A nanobody against an FHA domain-containing protein from Halobacteriovorax

The target was an FHA domain-containing protein from the bacterium Halobacteriovorax, possibly just one domain of the full protein. The binder was a nanobody, numbered here sequentially along its chain and not by an antibody convention. All structures and binding effects were predicted, not measured, and may be mistaken.

Target sequence: MIILDVLESHNPFLLGPHKNYGNMISIGKAKRHNISDSNLEVFNLNVANDKLYIENKKKNVFYKINGKKISGKKSLSIGDQFSYLDFHFKVVDFQYSHIDPITDTESLYSKRIEECPELESIFSHIEQEFIHLERIKYNEE

Starting nanobody sequence: QVQLQESGGGLVQAGGSLRLSCAASGSSGIFSGMGWYRQAPGKQREFVAISWTVDGTYAGSVKGRFTISRDNAKNTVYLQMNSLEPEDTAVYYCNVLHRGQWYWGQGTQVTVSA

Folding the sequences together gives this model.
Amino acid sequence: MIILDVLESHNPFLLGPHKNYGNMISIGKAKRHNISDSNLEVFNLNVANDKLYIENKKKNVFYKINGKKISGKKSLSIGDQFSYLDFHFKVVDFQYSHIDPITDTESLYSKRIEECPELESIFSHIEQEFIHLERIKYNEE
Amino acid sequence: QVQLQESGGGLVQAGGSLRLSCAASGSSGIFSGMGWYRQAPGKQREFVAISWTVDGTYAGSVKGRFTISRDNAKNTVYLQMNSLEPEDTAVYYCNVLHRGQWYWGQGTQVTVSA
Repeated sequence: MIILDVLESHNPFLLGPHKNYGNMISIGKAKRHNISDSNLEVFNLNVANDKLYIENKKKNVFYKINGKKISGKKSLSIGDQFSYLDFHFKVVDFQYSHIDPITDTESLYSKRIEECPELESIFSHIEQEFIHLERIKYNEE
Repeated sequence: QVQLQESGGGLVQAGGSLRLSCAASGSSGIFSGMGWYRQAPGKQREFVAISWTVDGTYAGSVKGRFTISRDNAKNTVYLQMNSLEPEDTAVYYCNVLHRGQWYWGQGTQVTVSA
């Protein structure tokens, strides 16, 4: 589970918290990314064990962590801020989760809601049943 | 499209309580997130709490004092604020997640006097 807060963005619809129940959040240009805007480069955040990592795989793409210029892969802690251009993010929370990769499912879910908004309540109910069953399985509640 | 109306702000003495409400209108369906941010004068907007569909997330500074809840039938989110401190003084903004986009209210003032 990863929660990022978008503190600043020229796209006002991105402002606010973004949650993924899996161990990855993707940031980038494509609609399939969890946080998507045409001005973003690809950043992947991954939970491994009890640590959160951020990575950009392109050479010569720089970003900042707590005001320091960084490239490549780095670890993050709860409360850390990272930024790229006009986008500012804060790590709200993260926890390792023993769940199948949800990122592809959530990207498909979001795309289906965009294509057919009437399904939003149905898919939201399905998501809730899945999250609830996983919590019972791992004794989370 | 999506319209938010906050209420329940005001002036309260330290140690007191307030309950904020935010009603969402202008759309059908369930909001996958409903929550609260705050901004004190001269400070950056900060996360307070969010109700996801099955759980909630709180900022560390409000855990144990604030409780978020929602009524999906009314598309309304509530923030119960107990044990208020002067540092909780801010404009409180409601926000909701609809179709992958966050929508924001105009804010309600909360002032906590010593």

The site on the target centred on a short helix bearing Phe13 and a loop through Leu15 and Gly16, leading into a strand with Pro17 and Lys19. Neighbouring strands contributed Ile3, Asp5, Leu7 and Val92, and Tyr21 lay in a loop.

The starting nanobody met the target's Phe13 to Pro17 stretch with CDR3, and its Ile3, Pro17 and Lys19 with CDR2. The framework also took part, through Tyr37, Arg45, Phe47 and Trp104. This design was the first lead, and each mutant was made from the current lead and compared with it.

Under Y103I, the interface with the target was predicted to become weaker. The binder's Tyr103, in CDR3, had rested against the target's Phe13, whereas the mutant could not be placed reliably. A branched aliphatic side chain probably made a poor substitute for a broad ring beside another aromatic residue.

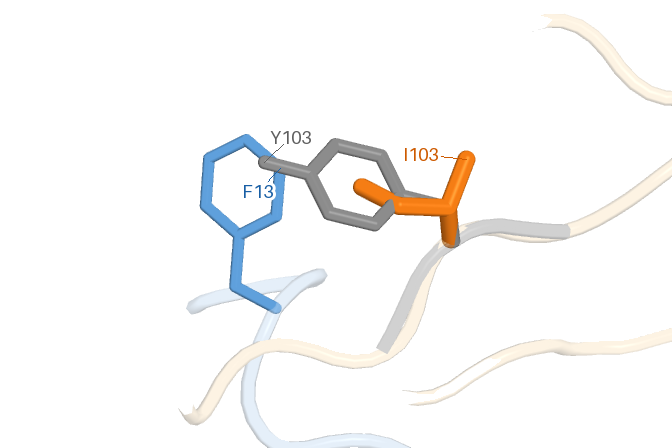
Y103I, laid onto the earlier pose near the target's Phe13, with the old side chain gray, the new one orange and target residues blue. The close-ups each come from a single predicted structure, whose polar contacts are dashed; only those that persist from model to model count as bonds in the text.

R99K brought no appreciable change in predicted binding, and the current lead was kept. In CDR3, Arg99 had lain against the target's Pro117, away from the main site, and lysine lay against the target's Glu114 instead. Both side chains are long, flexible and positive, and one peripheral contact seemed to be worth about as much as the other.

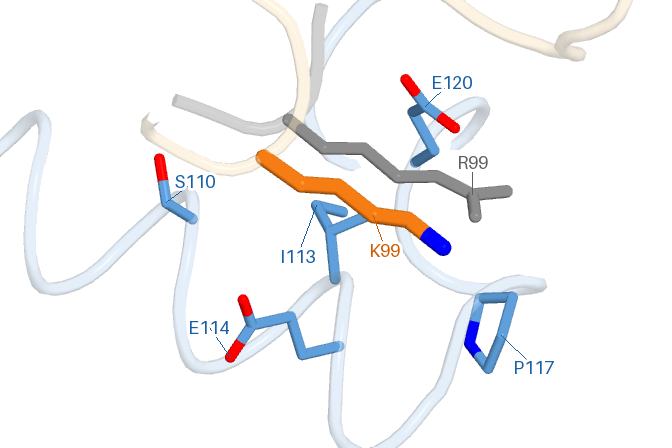
R99K, with target residues including Glu114 and Pro117.

The N95D mutant was predicted to bind the target far less avidly than the current lead. Asn95, at the base of CDR3, had only grazed the target's Gly16 and Pro17, and with aspartate no dependable binding arrangement emerged. The shape was almost unchanged, so the likely cost was a negative charge stripped of water beside a nonpolar surface.

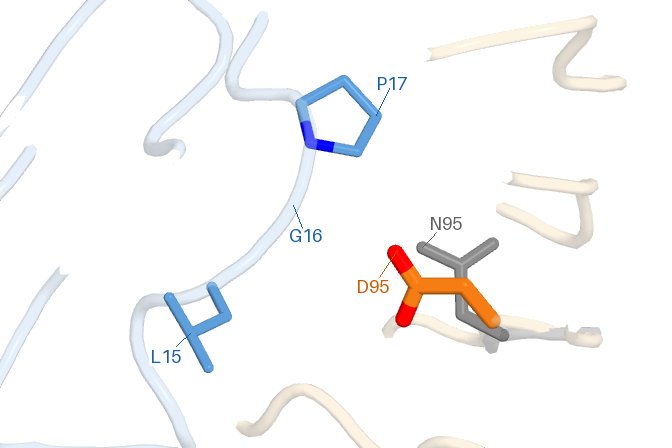
N95D, laid onto the earlier pose, with the target's Leu15, Gly16 and Pro17.

With V54D+W102Q, computed binding came out weaker than for the current lead. Val54, in CDR2, had just brushed the target's Tyr21. Trp102, in CDR3, had covered the target's Leu15, Gly16 and Pro17 and hydrogen-bonded to the Pro17 backbone, while its own backbone paired with that of the target's Phe13. The mutant's position was uncertain. Losing the large indole ring was a plausible cause, although the two edits could not be separated.

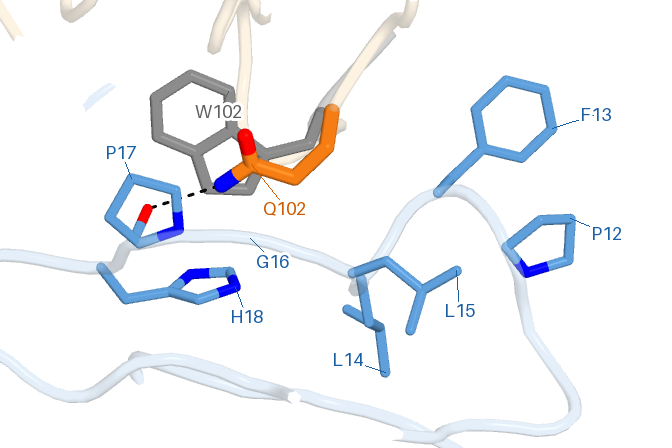
W102Q, with the target's stretch from Pro12 to His18.

Y103D left the binder's modelled hold on the target looser. The tyrosine's contact with the target's Phe13 gave way to a complex with no trustworthy geometry. Since a greasy replacement and a small charged one had both fallen short, the aromatic ring itself appeared to matter.

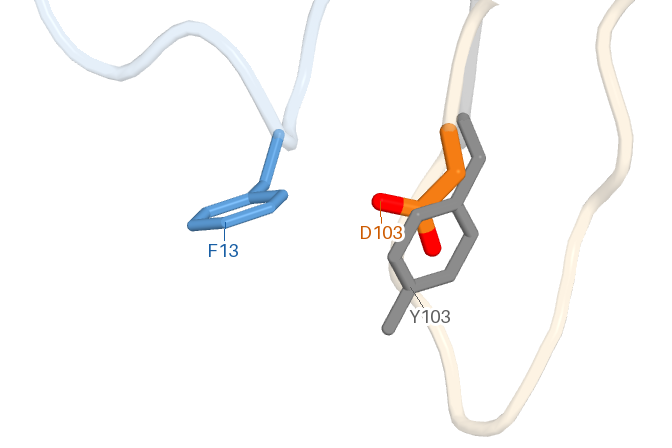
Y103D, with the target's Phe13.

The I30L+I50P mutant was predicted to be a much worse binder than the current lead. Ile30, in CDR1, had made no lasting contact, but Ile50, in CDR2, had sat against the target's Pro17. No convincing complex was obtained. Proline could have both reduced that packing and distorted the binder's backbone, though a contribution from I30L was not excluded.

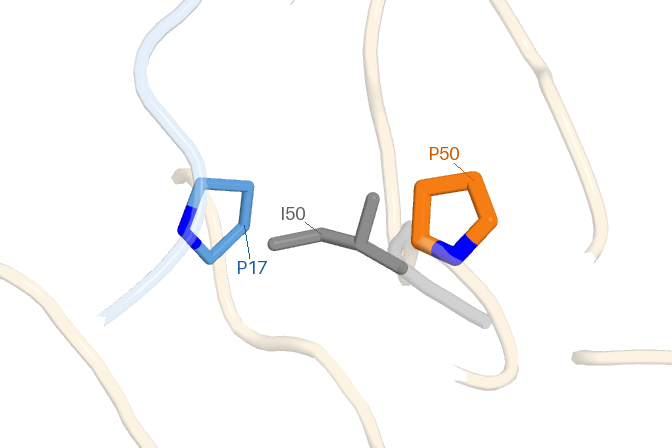
I50P, laid onto the earlier pose, with the target's Pro17.

Under W102K, the predicted interface became far weaker, and the mutant found no well-defined position on the target. This time the loss of the binder's Trp102 stood alone. Lysine could in principle keep a backbone hydrogen bond to the target's Phe13, but like glutamine it lacked a flat face to lay across the target's Leu15 to Pro17. That face probably helped hold the backbone pairing in place.

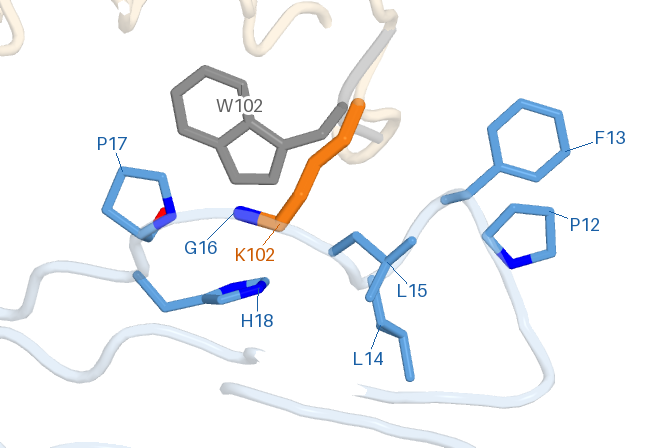
W102K, laid onto the earlier pose, with the target's Pro12 to His18.

V54I+D55Y gave a much worse binder in the predictions. Beside Val54 and its slight touch on the target's Tyr21, the binder's Asp55 had formed a salt bridge with the target's Lys19. The mutant could not be located with confidence. Isoleucine was a modest change, whereas tyrosine removed the charge and added bulk, making the lost ion pair the likelier, though unproven, explanation.

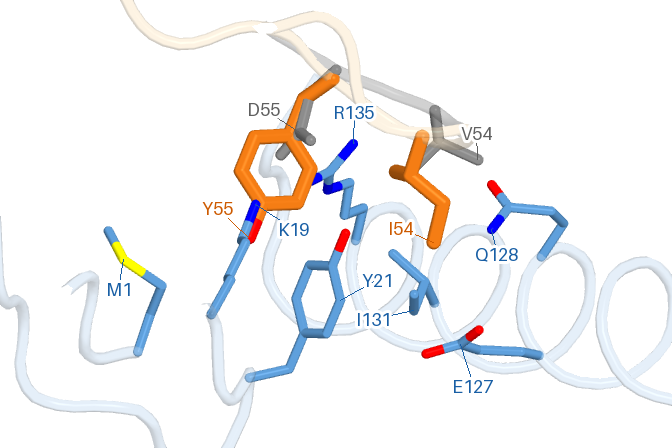
V54I+D55Y, laid onto the earlier pose, with target residues including Lys19 and Tyr21.

The D55M+R99Y mutant was expected to bind far less avidly than the current lead. It gave up both the aspartate that paired with the target's Lys19 and the arginine that met the target's Pro117, and its docking was unreliable. A second neutral replacement for Asp55 again pointed to the salt bridge, but tyrosine at binder position 99 might also have been costly.

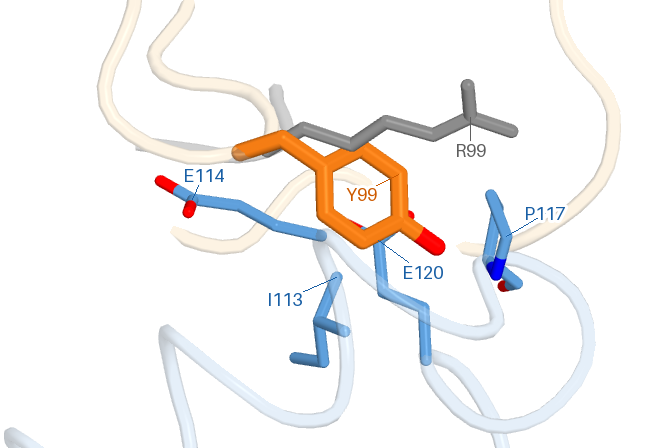
R99Y, laid onto the earlier pose, with the target's Ile113, Glu114, Pro117 and Glu120.

With V54P+H98L, predicted binding came out weaker than for the current lead. Val54 had scarcely reached the target's Tyr21, His98 in CDR3 had no consistent partner, and the mutant's placement was unresolved. The contacts did not explain the result, although a change in loop shape was possible.

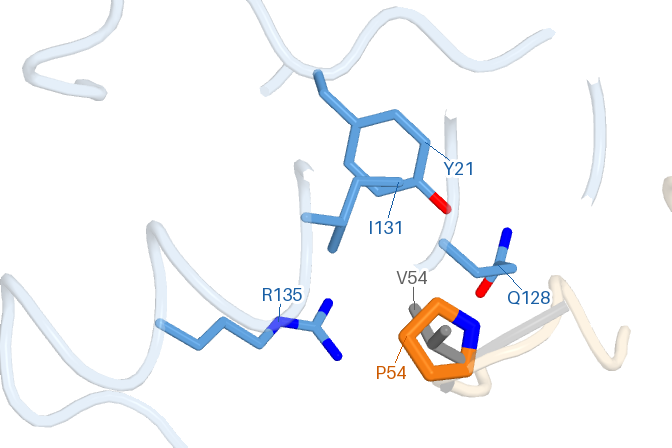
V54P, laid onto the earlier pose, with the target's Tyr21, Gln128, Ile131 and Arg135.

I50L+T57L left the computed hold on the target much looser. These CDR2 residues had packed against the target's Pro17 and Ile3, respectively, and the mutant yielded no credible complex. Both edits replaced a side chain branched next to the backbone with one branched farther out. Either could have spoiled a close fit, despite the greasy character of leucine.

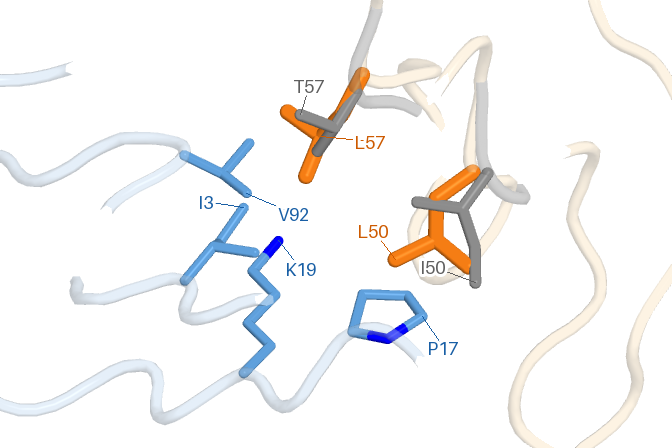
I50L+T57L, laid onto the earlier pose, with the target's Ile3, Pro17, Lys19 and Val92.

The G56T+G100D mutant was predicted to be a better binder, and it became the current lead. Neither glycine had held a steady contact. Thr56, in CDR2, still had none, Asp100, in CDR3, only skimmed the target's Phe13, and the nanobody shifted on the target. Such sparse contact did not account for the gain. Replacing flexible glycines may have steadied the loops, but neither edit could be credited alone.

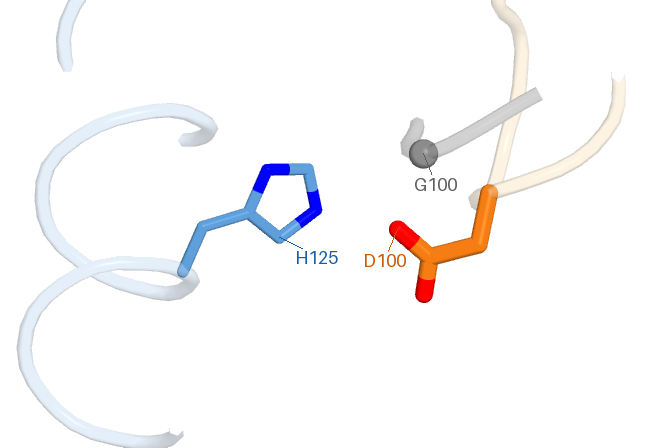
G100D, with the target's His125.

Under Q101R, the modelled interface became stronger, and the edit joined G56T+G100D in the current lead. The binder's Gln101, in CDR3, had lain against the target's Phe13, and arginine kept the same partner. Its longer chain and flat, positive guanidinium group may have suited the aromatic ring better, although no new type of contact was evident.

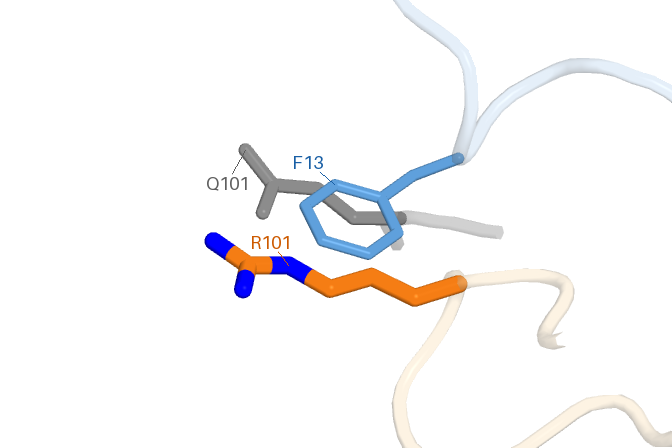
Q101R, with the target's Phe13.

N95I gave a better predicted binder and was carried forward as well. Where asparagine had only grazed the target's Gly16 and Pro17, isoleucine packed against the Pro17 ring. Together with the aspartate result, this suggested that the position favoured nonpolar surface and tolerated charge poorly.

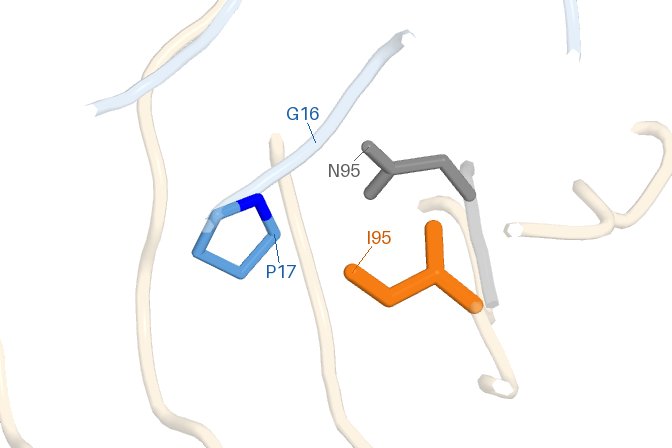
N95I, with the target's Gly16 and Pro17.

The T57M mutant was predicted to bind far less avidly than the current lead, which was retained. Methionine kept threonine's contact with the target's Ile3 and also reached its Val92, but the nanobody moved. The binder's Phe47 lost the target's Val92, its Ile50 lost the target's Pro17, and its Gln44 lost a hydrogen bond to the target's Gln81 that the current lead had acquired. The longer side chain apparently won a local contact by displacing its neighbours, a reading also consistent with the earlier leucine mutant.

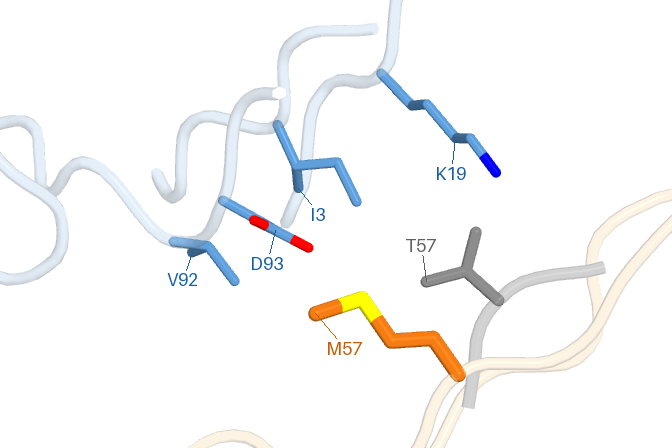
T57M, with the target's Ile3, Lys19, Val92 and Asp93.

The best design overall carried G56T+N95I+G100D+Q101R. It was predicted to bind far better than the starting nanobody, with moderate confidence in the modelled interface.

Final nanobody sequence: QVQLQESGGGLVQAGGSLRLSCAASGSSGIFSGMGWYRQAPGKQREFVAISWTVDTTYAGSVKGRFTISRDNAKNTVYLQMNSLEPEDTAVYYCIVLHRDRWYWGQGTQVTVSA

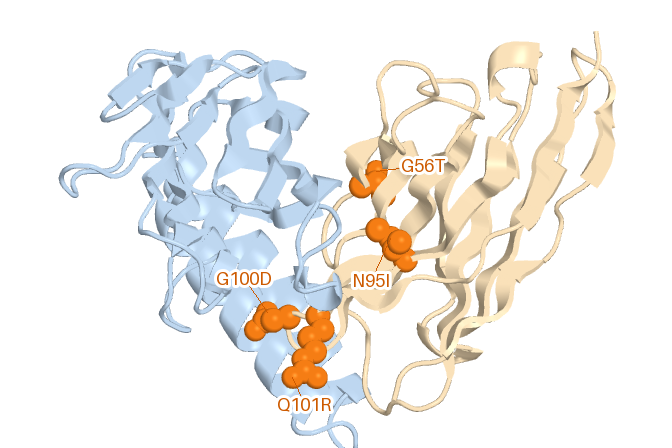
The final complex, with the target pale blue, the binder pale orange and the side chains that differ from the start as orange spheres.

The predictions favoured a binder that surrounded the target's Pro17 with nonpolar surface, supplied by Tyr37, Ile50, Trp52, Ile95 and especially Trp102. Against the target's Phe13, they preferred an aromatic ring at binder position 103 and arginine over glutamine at 101. The target's Lys19 appeared to want a carboxylate at binder position 55, which in the final design also hydrogen-bonded to the target's Tyr21. Its Ile3 was best met by a compact residue such as the binder's Thr57.

Thr56 and Asp100 were favoured as a pair, and binder position 99 accepted arginine or lysine. The framework contacts, including those with the target's Asp5, Leu7, Leu15 and Val92, were present in the final design but never tested by an edit. The predictions argued against negative charge at binder position 95, loss of the rings at 102 or 103, and a long side chain at 57. On the weaker evidence of paired edits, they also discouraged proline in CDR2 and removal of the charge at 55.